# Nanobody substitutions against a Morganellaceae phage protein

The surface this nanobody covers on its target, a phage protein from Morganellaceae, is built from helices and their connecting loops. It mixes acidic side chains with aromatic rings and polar amides. All structures and outcomes described here are unverified predictions from a structural model, not measurements.

Target sequence: MMKTTDQYLVQIITAAGHDPSDITDAVWAAGYRKTDFTTEQVIEMAVNQTADTVLNGFPVETLPKTLDDLSQYHLNGIIFEAKWKGTPATVASTVLVNGYSKEYKK

Starting nanobody: EVQLVESGGGLVQPGGSLTLSCAASGFTFSIFTMAWYRQAPGKKRELVAAIDKGGSTRYMDSVKGRFTISRDNAKNSVYLQMNSLRAEDTAVYYCAAILLGSQRFKFWGQGTLVTVSS

Here is the predicted structure of the unmutated complex.
């Protein structure tokens, strides 16, 4: 059925280092995506990120413009919190449990 | 304009202590996660410690028990108390303001050098 991608993902995370932003970039560049956001989740993420940007004086170019932008913000938050809990294997497992996968095609 | 200014770095003996400070301006300090990163010669910059807007602290295993991050929202400042310093702690230490959920946007300071040498 489905093969686990945790060994490959673990290698990507290990090579990316110890900055959650770098890890997020590497995981995204490797093609990991989440496709099951609900409408409510998308709205909540967009409202929160836009409000944070506007209320806190961040440059307008940092506003999310696409679902991919929002998904990368979501992925970064997951990785940031997972990094403190353990190893690259733990980070990889957390990414997968939250619905990110490679090779999804419709 | 956003500014983060680190201070408190210097030369210290192994086993010694230093307190780093970071003064922030130009943004709403109290709602950011504040963090310390470090970059040792020839290595990538790495996350060391973070403190969220609610005051919850996180540490990488390499510094846990030796370093303490704290913040003072009234002074727009974040601190790193470093105890039991080791040679491998030698690095330029950077203060960062992080918008959680965004990989596109961190503010950085200029860094302050910490050298641990006998």
């Amino acid at each position: 059925m489905m093969k686990t991608t945790d060994q490959y993902l673990v290698q990507i995370i290990t090579a990316a280092g110890h900055d959650p932003s770098d890890i997020t970039d590497a995981v995204w560049a490797a093609g990991y995506r989440k496709t099951d956001f609900t409408t409510e989740q998308v709205i909540e993420m967009a409202v929160n990120q836009t409000a944070d940007t506007v209320l806190n004086g961040f440059p307008v170019e940092t506003l999310p413009k696409t679902l991919d932008d929002l998904s990368q913000y979501h992925l970064n938050g997951i990785i940031f919190e997972a990094k403190w809990k353990g190893t690259p294997a733990t980070v990889a497992s957390t990414v997968l449990v939250n619905g990110y996968s490679k090779e999804y095609k419709k | 304009e956003v500014q983060l200014v680190e201070s408190g770095g210097g030369l210290v003996q192994p086993g010694g202590s230093l307190t780093l400070s970071c003064a922030a301006s130009g943004f709403t300090f109290s709602i950011f996660t504040m963090a310390w990163y470090r970059q040792a010669p020839g290595k990538k910059r790495e996350l060391v410690a973070a403190i969220d807007k609610g005051g919850s602290t996180r540490y990488m295993d390499s510094v846990k028990g030796r370093f303490t991050i704290s913040r003072d929202n009234a002074k727009n400042s974040v601190y790193l108390q470093m105890n039991s310093l080791r040679a491998e702690d030698t690095a330029v230490y950077y203060c960062a303001a992080i918008l959680l959920g965004s990989q596109r946007f961190k503010f950085w300071g200029q860094g302050t050098l910490v050298t641990v040498s006998s």

Numbering runs sequentially along each chain, without an antibody scheme. Initially, the binder's first recognition loop, CDR1, meets target Asn56 and Phe58, while CDR2 meets Glu81 and Trp84. The framework covers target His18 through Pro20 and also Trp84. CDR3 reaches widely, touching target Asp19, Asp25, Asp52, Phe58, Tyr73, Asn76 and Phe80, among others.

Each mutant carries two binder substitutions and is compared with the parent, the best design so far.

## Leucine 99 to serine, serine 102 to asparagine

Predicted binding is stronger, and this CDR3 mutant becomes the parent. Leu99 lay against target Asp52 and Phe58; serine keeps the ring contact and hydrogen-bonds to Asp52, plausibly suiting the carboxylate better. Position 102, previously hardly engaged, now meets target Phe58 and bonds to Thr62 and, through its backbone, Gln49. Either substitution could be responsible.

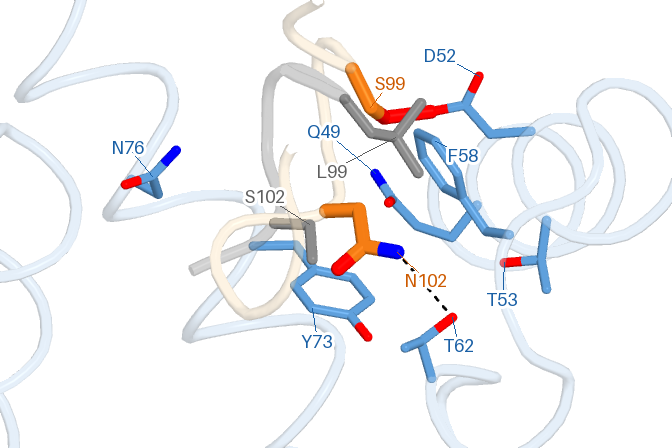
Leucine 99 to serine and serine 102 to asparagine, old side chains gray and new orange, with target Gln49, Asp52, Phe58 and Thr62 in blue. Only one of the repeated predictions is pictured each time, with dashes for its possible hydrogen bonds; the text follows the consensus of the predictions, so the two can differ.

## Alanine 50 to glycine, phenylalanine 107 to tyrosine

This pair performs about like the parent in silico and is not kept. In CDR2, removing the methyl group loosens contact with target Trp84. In CDR3, tyrosine leaves target Phe58 and only grazes Gly57 and Pro59. Both original contacts seem dispensable here.

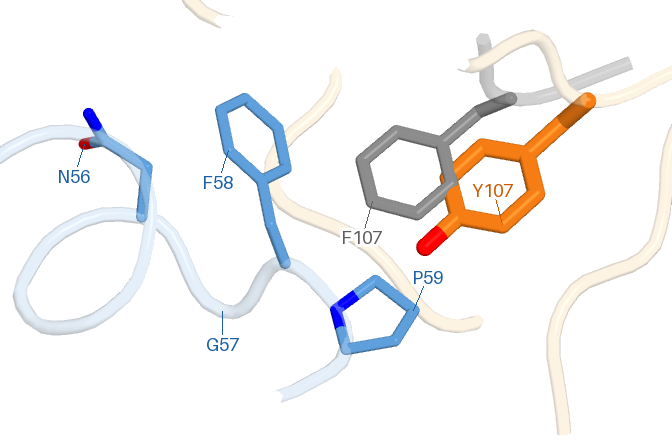
Phenylalanine 107 to tyrosine near target Gly57, Phe58 and Pro59.

## Leucine 100 to tyrosine, asparagine 102 to histidine

The mutant underperforms in silico. Position 100 in CDR3 has little contact with either side chain. His102 bonds to target Thr53 but gives up the bonds to Gln49 and Thr62. Framework contacts with target Ala15, His18 and Asp19 also disappear, suggesting that the bulkier loop disturbs how the binder sits.

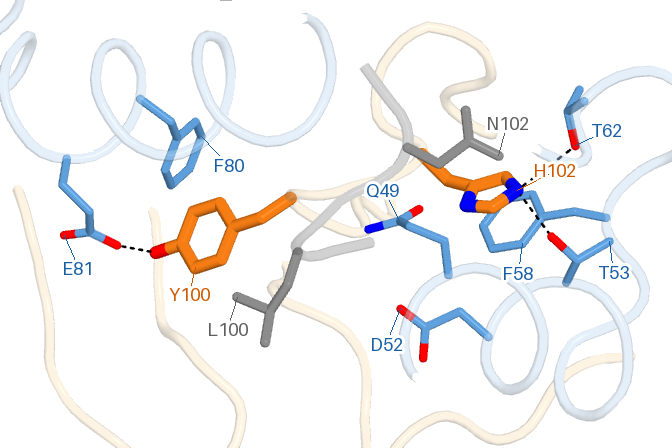
Leucine 100 to tyrosine and asparagine 102 to histidine, with target Gln49, Thr53, Phe58 and Thr62.

## Arginine 58 to phenylalanine, phenylalanine 105 to tryptophan

Here predicted binding is weaker. In CDR2, phenylalanine still touches target Trp84 and reaches His18, but cannot replace arginine's salt bridge to Glu81. In CDR3, Trp105 retains target Phe58, Pro59 and Thr62 as neighbours. The lost charge pair is a likely cause, although framework bonds to target Ala15 and His18 also break.

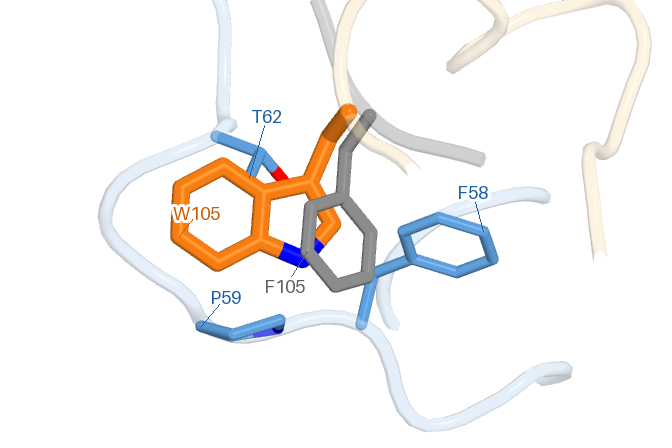
Phenylalanine 105 to tryptophan beside target Phe58, Pro59 and Thr62.

## Arginine 58 to lysine, serine 99 to lysine

The two lysines leave predicted binding about unchanged, so the parent stays. Lys58 preserves both the bridge to target Glu81 and contact with Trp84, as suits a long, positive side chain. Lys99 loses the bond to target Asp52 but still rests against Phe58.

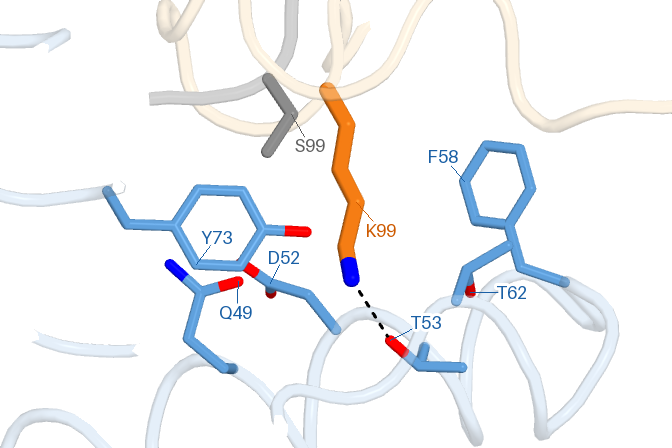
Serine 99 to lysine near target Asp52 and Phe58.

## Alanine 50 to serine, serine 99 to proline

In silico, this mutant roughly matches the parent without replacing it. Ser50 stays against target Trp84, while proline, lacking a hydroxyl, touches Asp52 and Phe58 without hydrogen bonding. Binder Met60 loses its contacts, perhaps offset by new ones from binder Val2, Phe27 and Thr28.

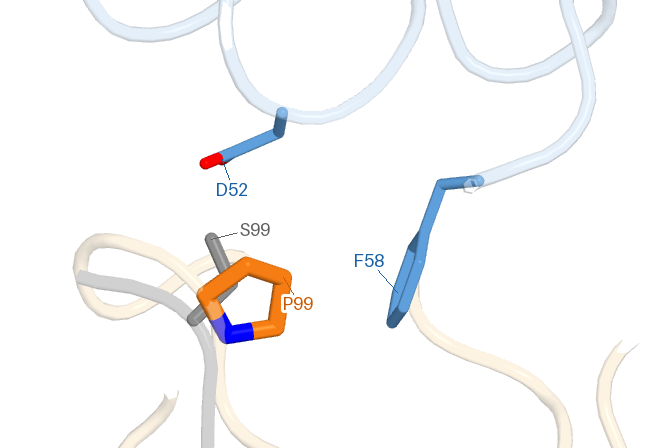
Serine 99 to proline beside target Asp52 and Phe58.

## Arginine 58 to lysine, glycine 101 to arginine

Weaker binding is predicted. Lys58 again keeps arginine's partners, which casts suspicion on Arg101 in CDR3. It gains contact with target Asp52 and a backbone bond to Gln49, but framework contacts with target His18, Lys83 and Trp84 are lost. Accommodating a large residue in place of glycine may carry distant costs.

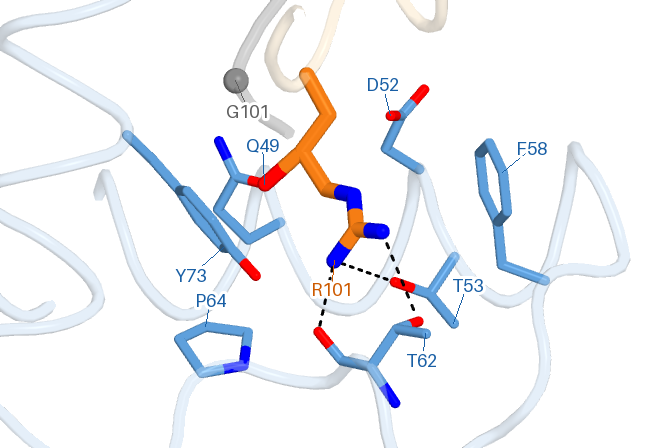
Glycine 101 to arginine near target Gln49, Asp52 and Tyr73.

## Arginine 104 to phenylalanine, phenylalanine 107 to tyrosine

Predicted binding holds about level, and the parent remains. In CDR3, Arg104 lay against target Tyr73, whereas phenylalanine finds no lasting partner. Tyr107 this time maintains contact with target Phe58. This parent apparently depends little on Arg104.

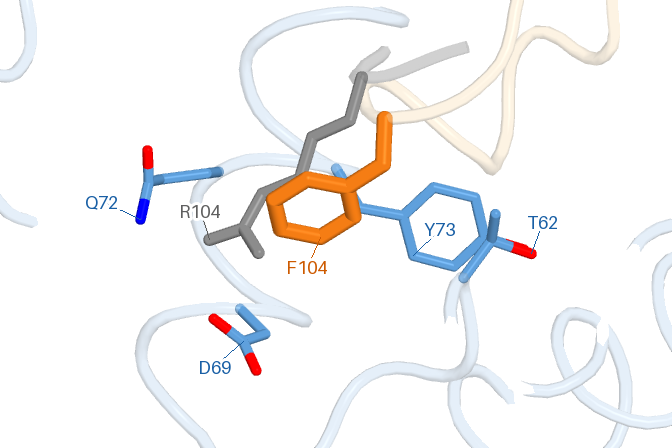
Arginine 104 to phenylalanine near target Gln72 and Tyr73.

## Isoleucine 31 to serine, asparagine 102 to threonine

Little changes in silico, and neither substitution is retained. The shorter Ser31 in CDR1 nearly loses target Asn56. Thr102 keeps target Phe58 but drops the bonds to Gln49 and Thr62, suggesting that these are not essential.

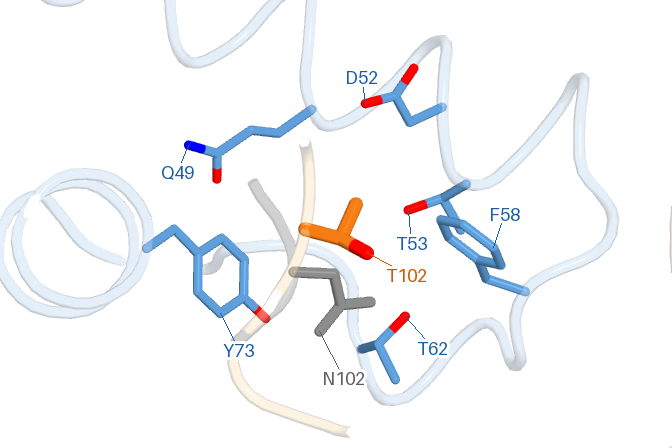
Asparagine 102 to threonine among target Gln49, Phe58 and Thr62.

## Arginine 58 to glycine, phenylalanine 107 to lysine

This combination underperforms in silico, and the binder cannot be placed reliably. Glycine removes the side chain that engaged target Glu81 and Trp84, while lysine puts a charge where a ring met target Phe58. Either might hurt, but the new contacts are unknown.

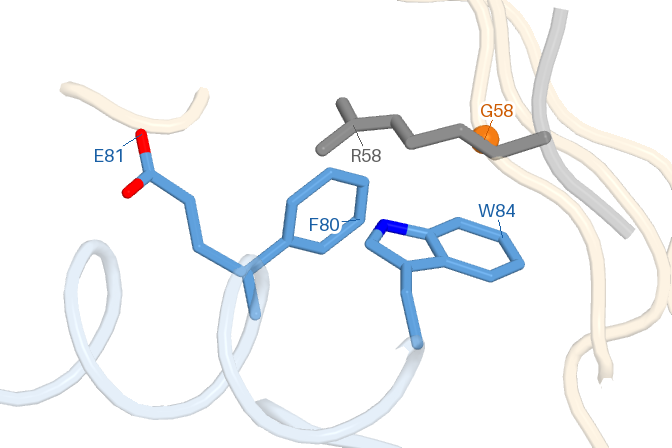
Arginine 58 to glycine with target Phe80, Glu81 and Trp84.

## Arginine 58 to histidine, serine 99 to valine

Predicted binding weakens, with no dependable arrangement of the complex. Reasoning from the parent, histidine is probably too short and too rarely charged to bridge to target Glu81, and valine lacks the hydroxyl that bonded to target Asp52.

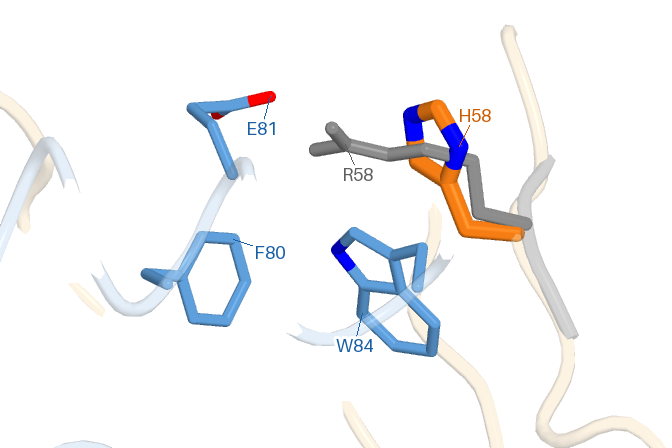
Arginine 58 to histidine, laid onto the parent's pose, near target Glu81 and Trp84.

## Arginine 58 to histidine, glutamine 103 to leucine

The parent outperforms this mutant in silico. His58 touches target Trp84 without bridging to Glu81, while Leu103 in CDR3 preserves contact with target Asn76. Framework Lys44 gains a salt bridge to target Asp22, apparently too little to offset the missing Glu81 bridge and lost contacts with target Ala15 and His18.

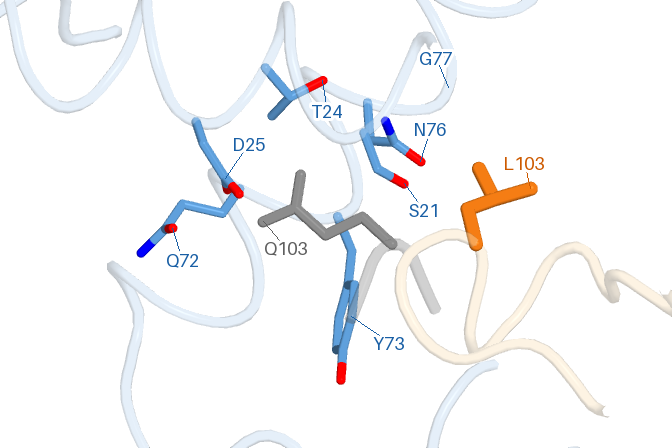
Glutamine 103 to leucine near target Asp25, Tyr73 and Asn76.

## Arginine 58 to glycine, serine 99 to glycine

With two glycines, predicted binding is weaker. The bridge to target Glu81 and serine's bond to target Asp52 vanish, and the binder shifts, shedding framework contacts. The binder's own Asp52 ends up near target Glu81, a probably repulsive pairing.

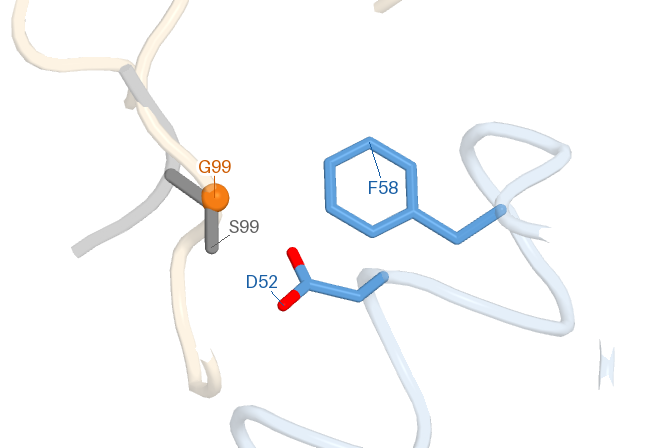
Serine 99 to glycine beside target Asp52 and Phe58.

## Tyrosine 59 to aspartate, serine 99 to methionine

These substitutions underperform in silico. Position 59 in CDR2 only brushes target Trp84, before and after. Methionine lies against target Asp52 and Phe58 without serine's hydrogen bond, and binder Met60 leaves target Lys83 and Trp84. The proline mutant tolerates similar losses, so they do not fully explain the result.

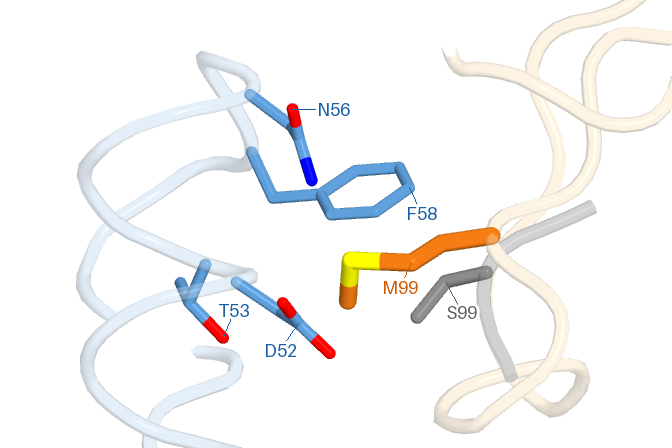
Serine 99 to methionine near target Asp52, Asn56 and Phe58.

## Glutamine 103 to tryptophan, arginine 104 to asparagine

Binding is predicted to be weaker, and the binder's placement is uncertain. The original residues rested on target Asn76 and Tyr73. Adding bulk while removing a positive charge may suit this partly acidic patch poorly.

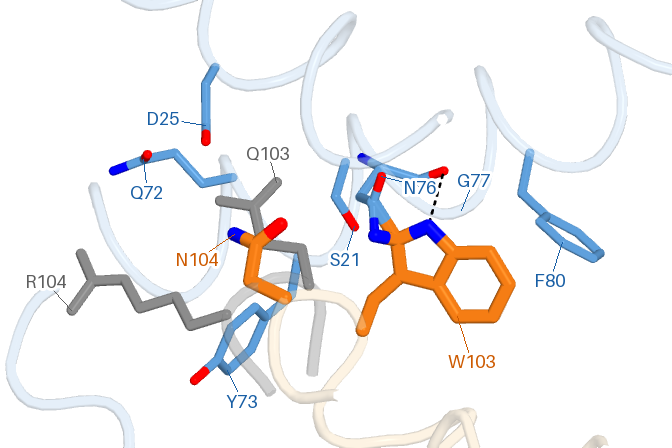
Glutamine 103 to tryptophan and arginine 104 to asparagine, with target Asp25, Tyr73 and Asn76.

## Phenylalanine 27 to glutamine, asparagine 102 to serine

This mutant outperforms the parent in silico and replaces it, carrying Ser99 forward. Position 27 in CDR1 remains peripheral. The restored Ser102 leaves target Phe58 and Thr62, bonds to Gln49 and Asn76, and touches Tyr73. The backbones of binder Leu100 and Gln103 gain bonds to target Asp52 and Asn76, respectively. CDR3 seems better seated, although the two substitutions' effects cannot be separated.

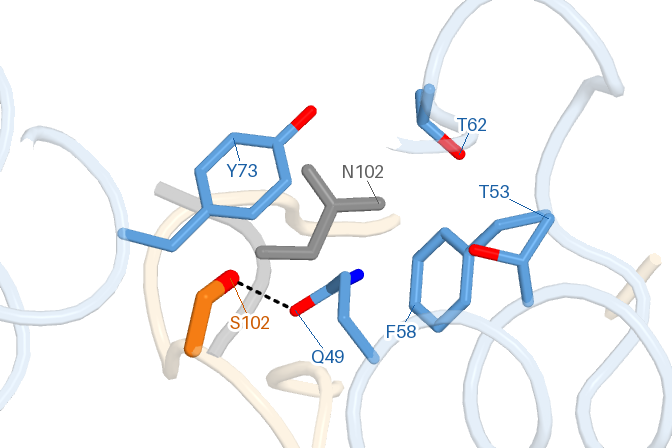
Asparagine 102 to serine among target Gln49, Thr62 and Tyr73.

## Arginine 58 to threonine, glutamine 103 to valine

Predicted binding is far weaker, and no trustworthy complex emerges. In the new parent, both original residues engage target Glu81: Arg58 by a salt bridge, Gln103 by a hydrogen bond. They also touch target Trp84 and Phe80, respectively. Two short, branched replacements probably strip Glu81 of both partners.

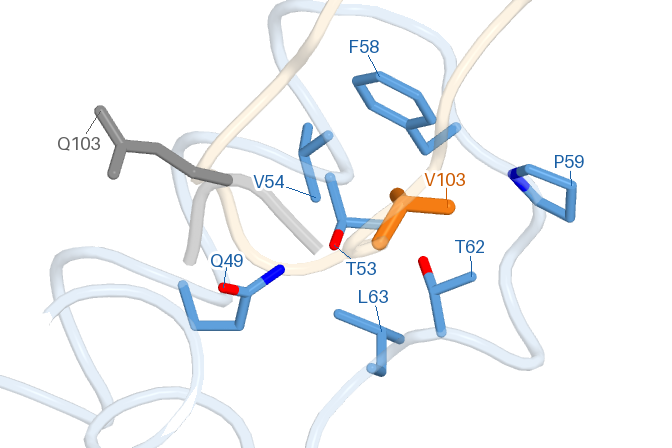
Glutamine 103 to valine, laid onto the parent's pose, with target Gln49, Phe58 and Thr62.

## Phenylalanine 32 to asparagine, lysine 106 to tyrosine

The result in silico is a near tie, leaving the parent in place. Asn32 in CDR1 trades contact with target Phe58 for a hydrogen bond to Asn56. Tyr106 in CDR3 loses lysine's bridge to target Asp19 and bond to Ser21. New CDR1 contacts may compensate.

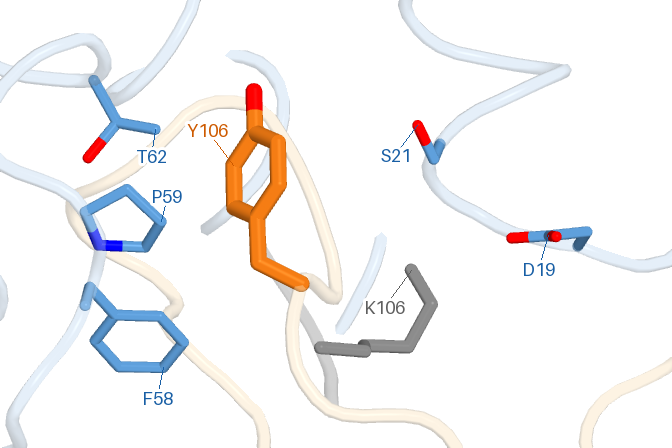
Lysine 106 to tyrosine with target Asp19, Ser21 and Phe58.

## Arginine 104 to lysine, lysine 106 to alanine

Stronger binding is predicted, and both substitutions are kept. In this parent Arg104 bridges to target Asp25; lysine preserves that bridge and the contacts with Tyr73 and Asn76, though not those with Ser21 and Thr24. Ala106 releases target Asp19 and Ser21, but framework Arg45 takes over the Asp19 bridge. That exchange may underlie the gain.

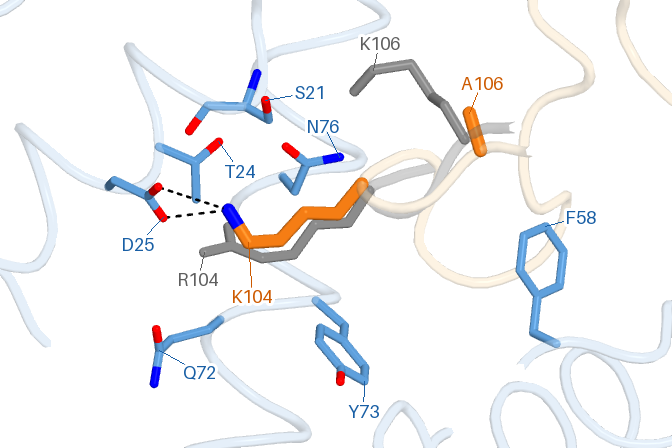
Arginine 104 to lysine and lysine 106 to alanine, with target Asp25, Phe58, Tyr73 and Asn76.

## The resulting design

The last mutant is the best overall, with predicted binding far stronger than the start and a confidently modelled interface. It differs from the starting nanobody by Gln27, Ser99, Lys104 and Ala106.

Final nanobody: EVQLVESGGGLVQPGGSLTLSCAASGQTFSIFTMAWYRQAPGKKRELVAAIDKGGSTRYMDSVKGRFTISRDNAKNSVYLQMNSLRAEDTAVYYCAAISLGSQKFAFWGQGTLVTVSS

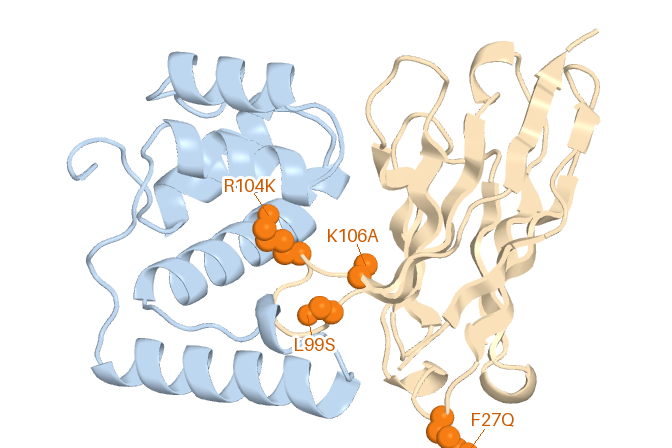
The final complex, target pale blue and binder pale orange, with side chains that differ from the start as orange spheres.

## What this target wants

The predictions favor a long, positive side chain at binder position 58, pairing with target Glu81 while lying against Trp84. Arginine and lysine both make these contacts. Every mutant with another residue there underperforms, though each also carries a second substitution.

In CDR3, they favor compact Ser99, Gly101 and Ser102, with hydrogen bonds to target Asp52 and Asn76, although positions 99 and 102 tolerate some alternatives. Glutamine is preferred at 103, where all mutants with hydrophobic replacements fare worse. In the best design, binder Lys104 and Arg45 pair with target Asp25 and Asp19, so position 106 needs no charge. Binder Phe32, Phe105 and Phe107 surround target Phe58, with some latitude at 32 and 107.

The predictions discourage removing the charge at 58, adding bulk at 101, and disturbing framework contacts around target His18, whose loss often accompanies weaker computed binding.